The target is a winged helix-turn-helix transcriptional regulator from Alphaproteobacteria.

Target sequence: MLDPTLAALSDPNRRAILARLAEGEATVAEIAAPLPISQPAVSHHLKVLEEAGLILRRVDGQRRPCRIAPDALAPLEAWITRLRSAMEHNYQHLDAILAEAPEGD

Starting nanobody, numbered sequentially: EVQLVESGGGLVQPGGSLRLSCAASGFTLSRYFMSWVRQAPGKGLEWVSYIYEPWLAINYADSVKGRFTISRDNSKNTLYLQMNSLRAEDTASYYCARVNFSKSRFDVWGQGTLVTVSS

The two are predicted to dock like this:
Amino acid sequence: MLDPTLAALSDPNRRAILARLAEGEATVAEIAAPLPISQPAVSHHLKVLEEAGLILRRVDGQRRPCRIAPDALAPLEAWITRLRSAMEHNYQHLDAILAEAPEGD
Amino acid sequence: EVQLVESGGGLVQPGGSLRLSCAASGFTLSRYFMSWVRQAPGKGLEWVSYIYEPWLAINYADSVKGRFTISRDNSKNTLYLQMNSLRAEDTASYYCARVNFSKSRFDVWGQGTLVTVSS
């Protein structure tokens, strides 16, 4: 559903975390290292992202790396694509109207 | 060669304003996670603000929220920090820094610009 995705993405720290995960999977410590937020705060944000279906965790020995979930953004992409198509249709319709407008023709 | 050069620091009275600039060369600033970090005399580093334009991520330390604004001018490849309602505790050397996410660290630093807030 679209709403959980939008709610999770509304926080700039969660967007920064996703930006880090786009470079590859990472542990809490690796995510927190270049960000100005504590490891407990990162852990809280990761829980929110996981509950929204945007990330997955796995166990790798004693490591707990996170990664972006496959198809995590599919609901948002579908919504944006639909909006863009409607906008493109409206622009083409307007252009057709303007092209038919007489100006000394 | 990759460089960051800060400017715009100086002496200002409490309640005053300053605008810091950070000119970037050797890379496209808007494609990177960029931070302002400050160091008060005799203290450790304190993060101030970050901007990462491709992910629309902008945030501020609680101590400066509502008073400071991070921005950039892509045509000049320059990052800015507008500092309003300055307080004595804002006195510090201000640095801009670039983040390397793949290596989980800051990888380019400027030399800093000193801001002194004193009556």
């Amino acid at each position: 559903m679209l709403d959980p995705t939008l709610a999770a993405l509304s926080d700039p720290n969660r967007r920064a975390i996703l930006a880090r995960l786009a470079e590859g999977e990472a542990t809490v410590a690796e995510i927190a290292a270049p960000l100005p937020i504590s490891q407990p705060a990162v852990s809280h944000h990761l829980k929110v992202l996981e509950e929204a279906g945007l990330i997955l965790r796995r166990v790798d020995g004693q490591r707990r790396p996170c990664r972006i979930a496959p198809d995590a953004l599919a609901p948002l992409e579908a919504w944006i694509t639909r909006l863009r198509s409607a906008m493109e249709h409206n622009y083409q319709h307007l252009d057709a109207i303007l092209a038919e407008a007489p100006e000394g023709d | 060669e990759v460089q960051l050069v800060e400017s715009g620091g100086g002496l200002v009275q409490p309640g005053g304003s300053l605008r810091l600039s950070c000119a970037a060369s050797g890379f496209t600033l808007s494609r990177y996670f960029m931070s302002w970090v400050r160091q008060a005399p005799g203290k450790g580093l304190e993060w101030v603000s970050y901007i990462y334009e491709p992910w629309l991520a902008i945030n501020y330390a609680d101590s400066v929220k509502g008073r400071f604004t991070i921005s950039r001018d892509n045509s000049k490849n320059t990052l800015y920090l507008q500092m309003n309602s300055l307080r004595a505790e804002d006195t510090a050397s201000y640095y801009c820094a670039r983040v390397n996410f793949s290596k989980s660290r800051f990888d380019v630093w400027g030399q800093g610009t000193l801001v002194t807030v004193s009556s």

None of these binders was made or assayed; their structures and binding effects are all predictions.

The first trial, Y50H with I58V, gave a predicted loss. In the binder's CDR2, Tyr50 had hydrogen-bonded to the backbone of target Pro12 and Asn13 and to the Asn13 side chain, while resting against Ala16 and Pro36. Binder Ile58 had only grazed target Pro12. The variant could not be placed reliably, but the shorter histidine would probably struggle to reach the same partners.

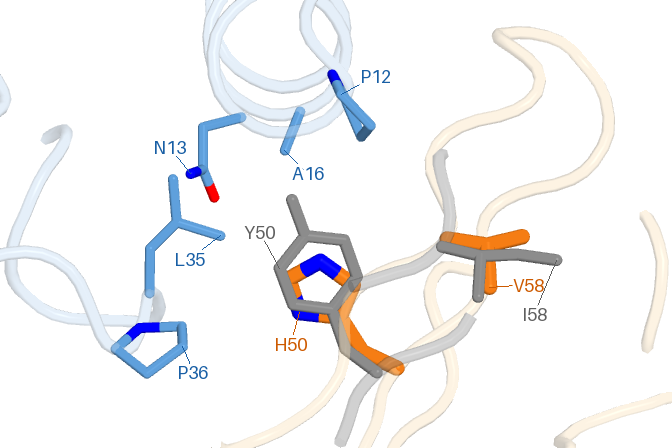
Y50H and I58V near target Pro12, Asn13, Ala16 and Pro36, with old side chains gray, new ones orange and target residues blue. Only one of the repeated predictions is pictured each time, with dashes for its possible hydrogen bonds; only those that persist from model to model count as bonds in the text.

Y50F with A57W, in the second trial, brought a large predicted loss and no dependable pose. Phenylalanine lacks the hydroxyl through which tyrosine forms hydrogen bonds, and tryptophan may have been too bulky where binder Ala57 had met target Ala16.

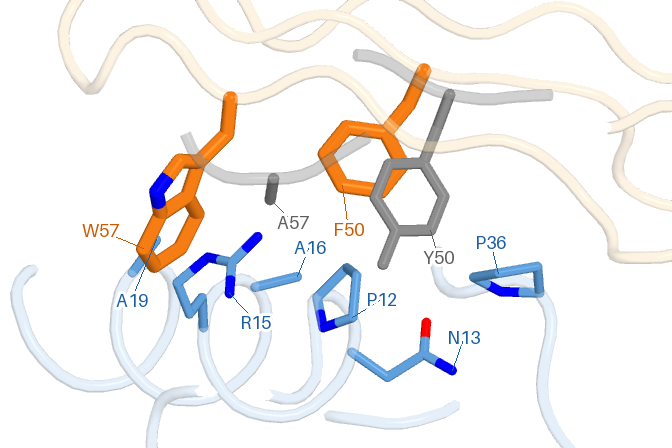
Y50F and A57W beside target Pro12, Asn13, Arg15 and Ala16.

The third trial, Y50V with N59I, was predicted to weaken binding greatly. Both original residues had hydrogen-bonded to target Asn13, and binder Asn59 had also touched target Pro12. No clear pose emerged, perhaps because two hydrocarbon side chains left the target's amide without partners.

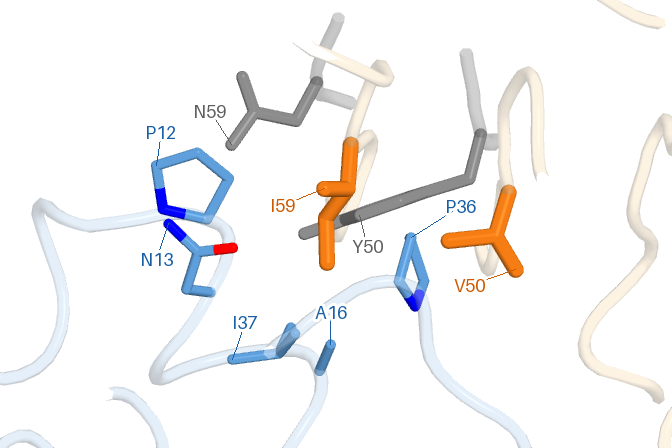
Y50V and N59I around target Pro12, Asn13, Ala16 and Pro36.

In the fourth trial, W55F with S102R gave a predicted gain and became the working design. Phe55 in CDR2 kept the backbone hydrogen bond to target Arg15 and the packing against Leu18 and Ala19, but no longer reached Ala22. In CDR3, Ser102 had brushed target Glu23, Arg102 found no lasting partner, and Phe101 lost touch with target Pro34. These contacts did not explain the gain.

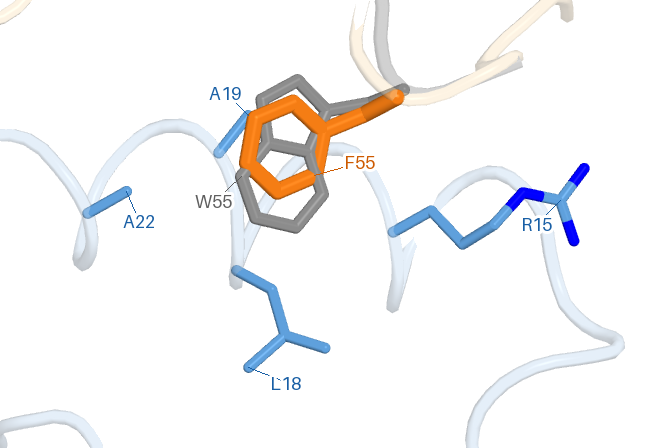
W55F against target Arg15, Leu18, Ala19 and Ala22.

The fifth trial paired A57P with F101K, for a large predicted loss. Binder Phe101 had lain against target Ala19, Arg20 and Glu23, and binder Ala57 against target Arg15 and Ala16. With the new pose uncertain, either a positive charge beside target Arg20 or a proline constraining CDR2 could have been responsible.

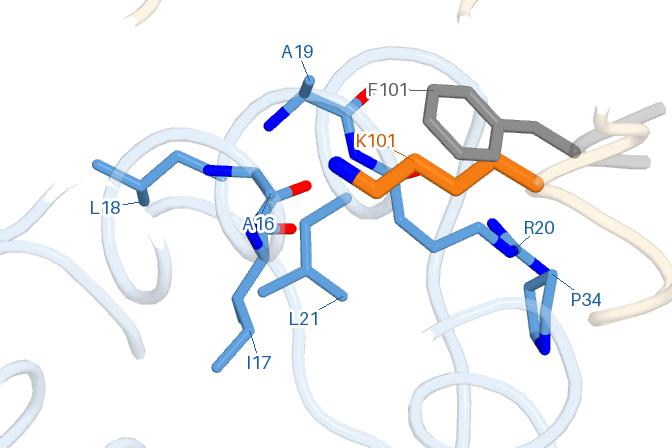
F101K laid onto the earlier design's pose, near target Ala19, Arg20 and Pro34.

L56Y with F101L, the sixth trial, was predicted to strengthen binding, and both edits were carried forward. Binder Tyr56 preserved a backbone hydrogen bond to target Arg15. Binder Leu101 retained the contacts with target Ala19 and Arg20 but released Glu23, which now formed a salt bridge and a hydrogen bond with binder Arg102. Binder Ser104 also gained a hydrogen bond to target Arg20. The smaller leucine may have made room for these polar pairings, although neither edit was tried alone.

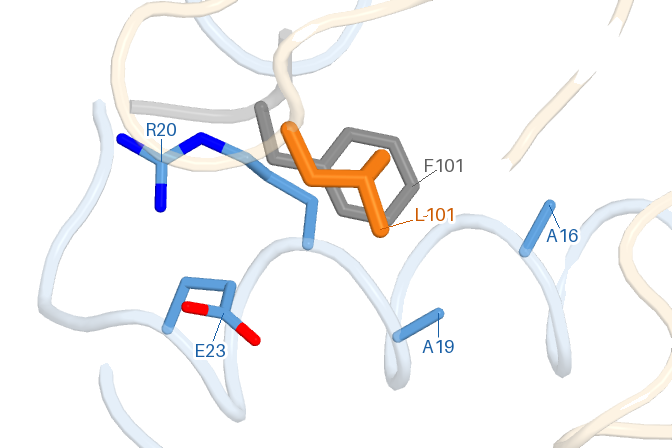
F101L beside target Ala16, Ala19, Arg20 and Glu23.

For Y52M with R102D, the seventh trial, the predicted loss was large and the pose unresolved. Binder Tyr52 had covered target Ala19, while binder Arg102 had paired with target Glu23. Aspartate would be expected to repel that glutamate, and flexible methionine may have been a poor substitute for a flat ring.

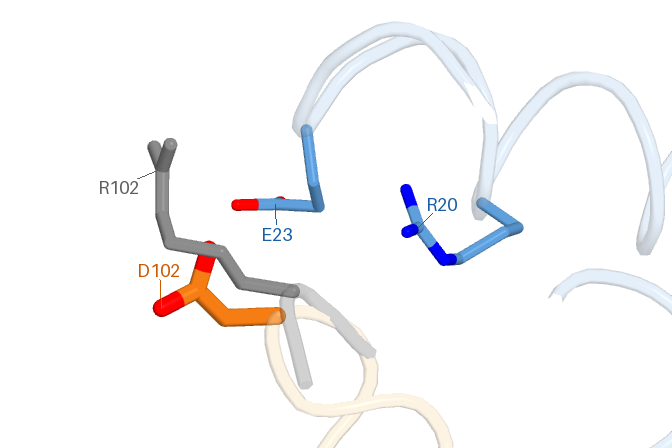
R102D with target Arg20 and Glu23.

The eighth trial, V99W with S104K, was also predicted to weaken binding sharply. Binder Val99 had sat against target Pro34, and binder Ser104 had hydrogen-bonded to target Arg20 and the Glu30 backbone. The variant had no trustworthy pose, possibly because two much larger side chains crowded CDR3 away from the target.

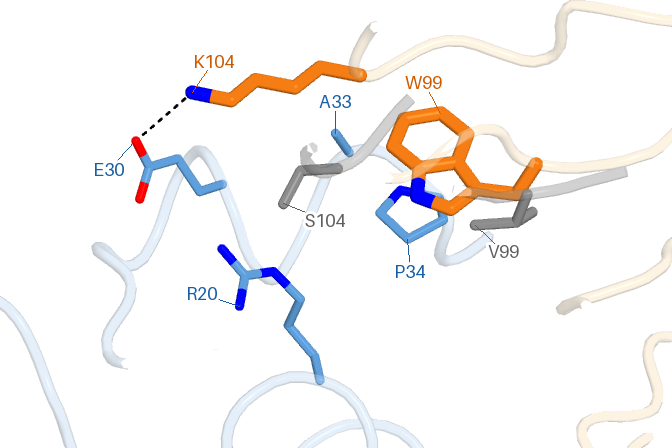
V99W and S104K among target Arg20, Glu30, Ala33 and Pro34.

Y56D with L101M produced a predicted loss in the ninth trial. Both positions kept their contacts, but binder Phe55 slipped off target Leu18. The cause was unclear, though a charge in CDR2 or a more flexible side chain in CDR3 might have loosened the fit.

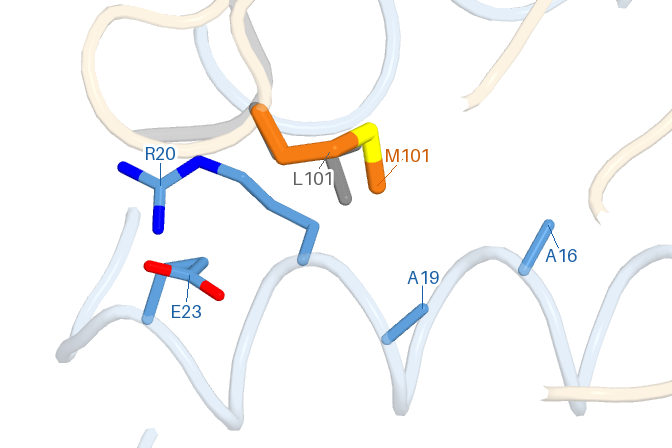
L101M near target Ala16, Ala19, Arg20 and Glu23.

The tenth trial combined K103R with F106G, and a predicted gain made this the working design. Neither new CDR3 residue held a steady target contact, and the old Phe106 had only skimmed target Pro34. Elsewhere in the binder, framework Trp47 gained packing against target Pro34 and Asn59 against target Asn13, while Phe33 lost target Leu35. Any benefit was probably indirect, perhaps a resettling of the interface.

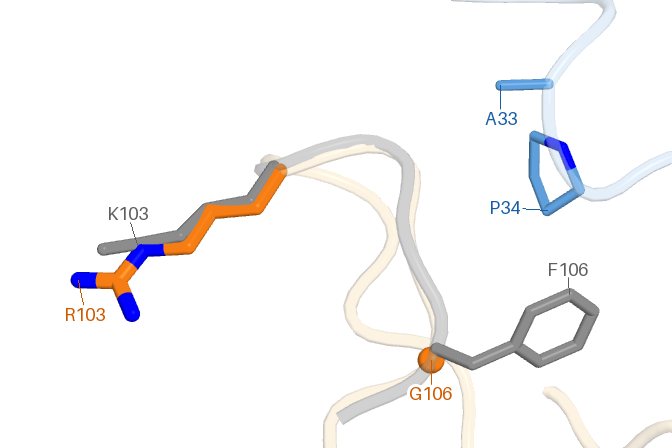
K103R and F106G, with target Ala33 and Pro34.

In the eleventh trial, Y50F with F55V led to a large predicted loss. Binder Phe50 still lay against target Ala16, Leu35 and Pro36, but its hydrogen bonds to Pro12 and Asn13 were gone. Binder Val55 retained contact with target Arg15 and Ala19. Binder Phe33 and Ala57 both shifted off target Ala16, and binder Trp47 gained a hydrogen bond to the target's Ala33 backbone. The missing hydroxyl was a likely cause, since every variant lacking Tyr50 fared worse, though each carried a second edit.

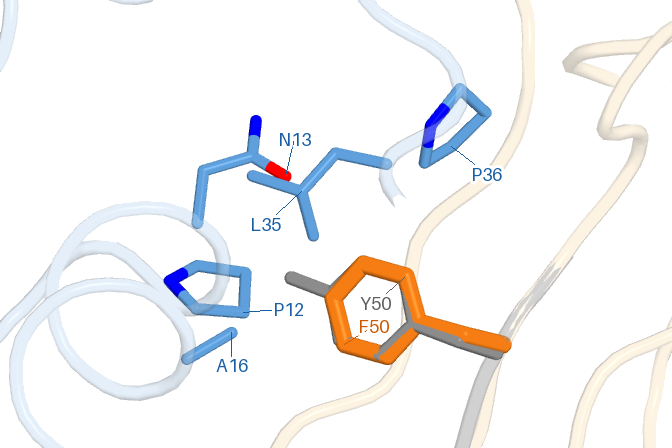
Y50F among target Pro12, Asn13, Ala16, Leu35 and Pro36.

N59S with R103K, the twelfth trial, left predicted binding about the same and was not kept. Binder Ser59 still hydrogen-bonded to target Asn13 but no longer packed against it, and binder Tyr50 lost its bond to that residue's backbone. Binder position 103 remained without a stable partner. A small polar side chain apparently sufficed at position 59.

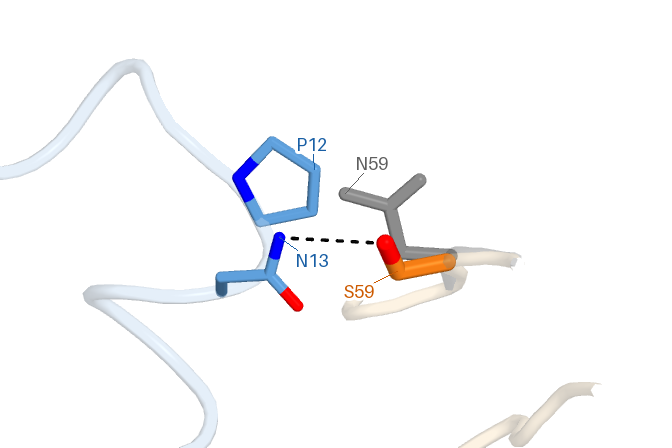
N59S beside target Pro12 and Asn13.

The thirteenth trial, F55W with S104N, made no clear predicted difference, so the working design stood. Binder Trp55 reached target Leu18 and Ala22 but gave up the backbone bond to Arg15. Binder Asn104 kept the hydrogen bond to target Arg20 and lost the one to Glu30, while binder Arg102 lost some contact with target Arg20 and Glu23. The added packing may have offset these losses.

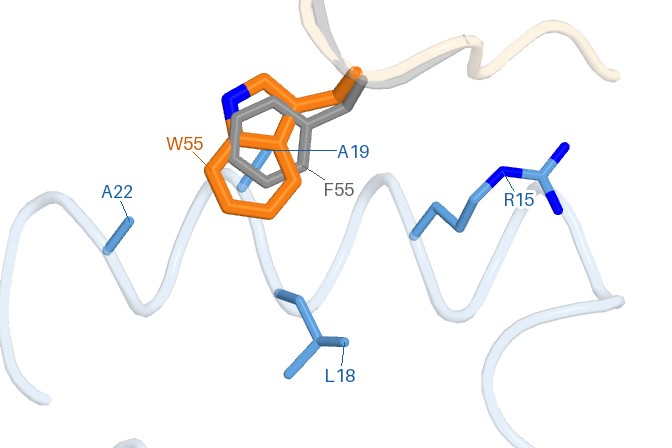
F55W against target Arg15, Leu18, Ala19 and Ala22.

When the fourteenth trial paired F55W with R105N, the result was a predicted loss. This time binder Trp55 made its wider contacts and kept the bond to target Arg15, while binder position 105 had no steady target contact before or after. The contacts left the loss unexplained; Arg105 may have supported the shape or charge balance of CDR3.

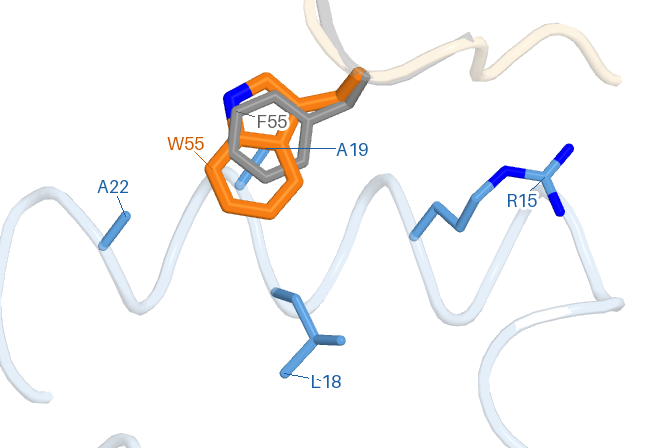
F55W alongside target Arg15, Leu18, Ala19 and Ala22.

F33Y with S104N, the fifteenth trial, was predicted to weaken binding substantially. In CDR1, Phe33 had rested on target Ala16, whereas Tyr33 met target Leu35. Binder Asn104 touched target Pro34 but again lacked the bond to Glu30, and binder Arg102 lost its backbone bond to target Arg20. Because S104N had been tolerated alongside F55W, the likelier cause was the added hydroxyl at position 33, in largely nonpolar surroundings.

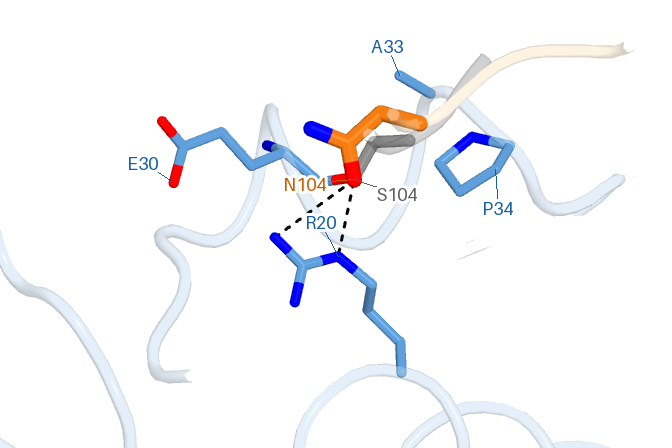
S104N among target Arg20, Glu30, Ala33 and Pro34.

The sixteenth trial, Y56D with N59I, gave a large predicted loss with no reliable pose. Binder Tyr56 had bonded to target Arg15 through its backbone, and binder Asn59 had engaged target Asn13. Unlike serine, isoleucine offered no side-chain hydrogen bond, which may explain why this pair fared worse than the earlier one containing Y56D.

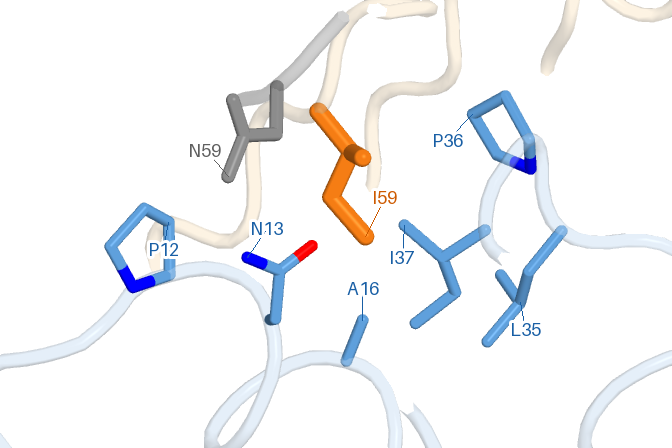
N59I near target Pro12, Asn13, Ala16 and Pro36.

With A57F and R102Y, the seventeenth trial showed a steep predicted loss. Binder Ala57 had fitted against target Ala16, where a phenyl ring may have lacked room, and tyrosine could not reproduce the salt bridge from binder Arg102 to target Glu23. The pose was too uncertain to confirm either explanation.

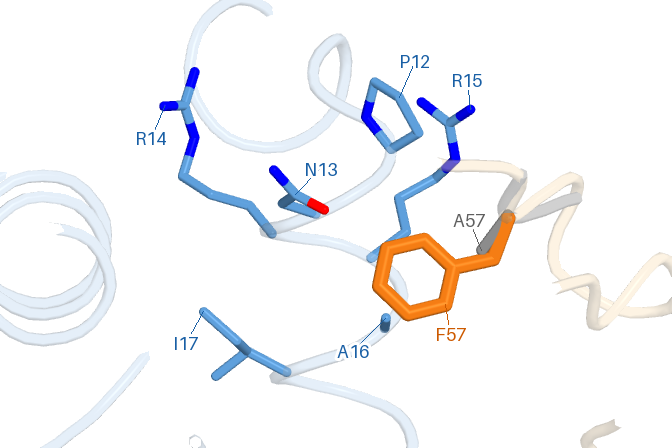
A57F laid onto the earlier design's pose, near target Pro12, Asn13, Arg15 and Ala16.

The working design from the tenth trial was the best overall. It carried W55F, L56Y, F101L, S102R, K103R and F106G, with a confidently modelled interface and a large predicted gain over the start.

Final sequence: EVQLVESGGGLVQPGGSLRLSCAASGFTLSRYFMSWVRQAPGKGLEWVSYIYEPFYAINYADSVKGRFTISRDNSKNTLYLQMNSLRAEDTASYYCARVNLRRSRGDVWGQGTLVTVSS

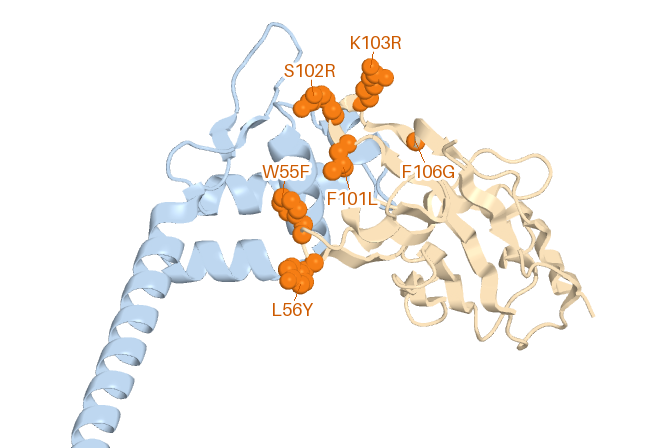
The whole final complex, with the target pale blue, the binder pale orange and side chains that differ from the start as orange spheres.

The predictions favored a binder that covered the target's helical face from Pro12 to Glu23 and its Pro34 to Pro36 loop. In CDR2, this meant tyrosine at 50 for both hydrogen bonding and packing, a small polar residue at 59 for target Asn13, alanine at 57 against target Ala16, and aromatic rings at 52 and 55 over target Ala19. Binder Tyr56 held target Arg15 through its backbone, while binder Phe33, Trp47 and Val99 completed the nonpolar surface. In CDR3, the preference was for leucine at 101, arginine at 102 opposite target Glu23, and a compact hydrogen-bonding residue at 104 between target Arg20 and Glu30.

Because the edits came in pairs, each preference remained an inference. On that evidence, the predictions disfavored removing the binder's hydroxyl at 50 or adding one at 33, putting bulk at 57, 99 or 104, making 59 nonpolar, placing a charge at 56 or 101, and replacing the arginine at 102 with an acidic or aromatic side chain.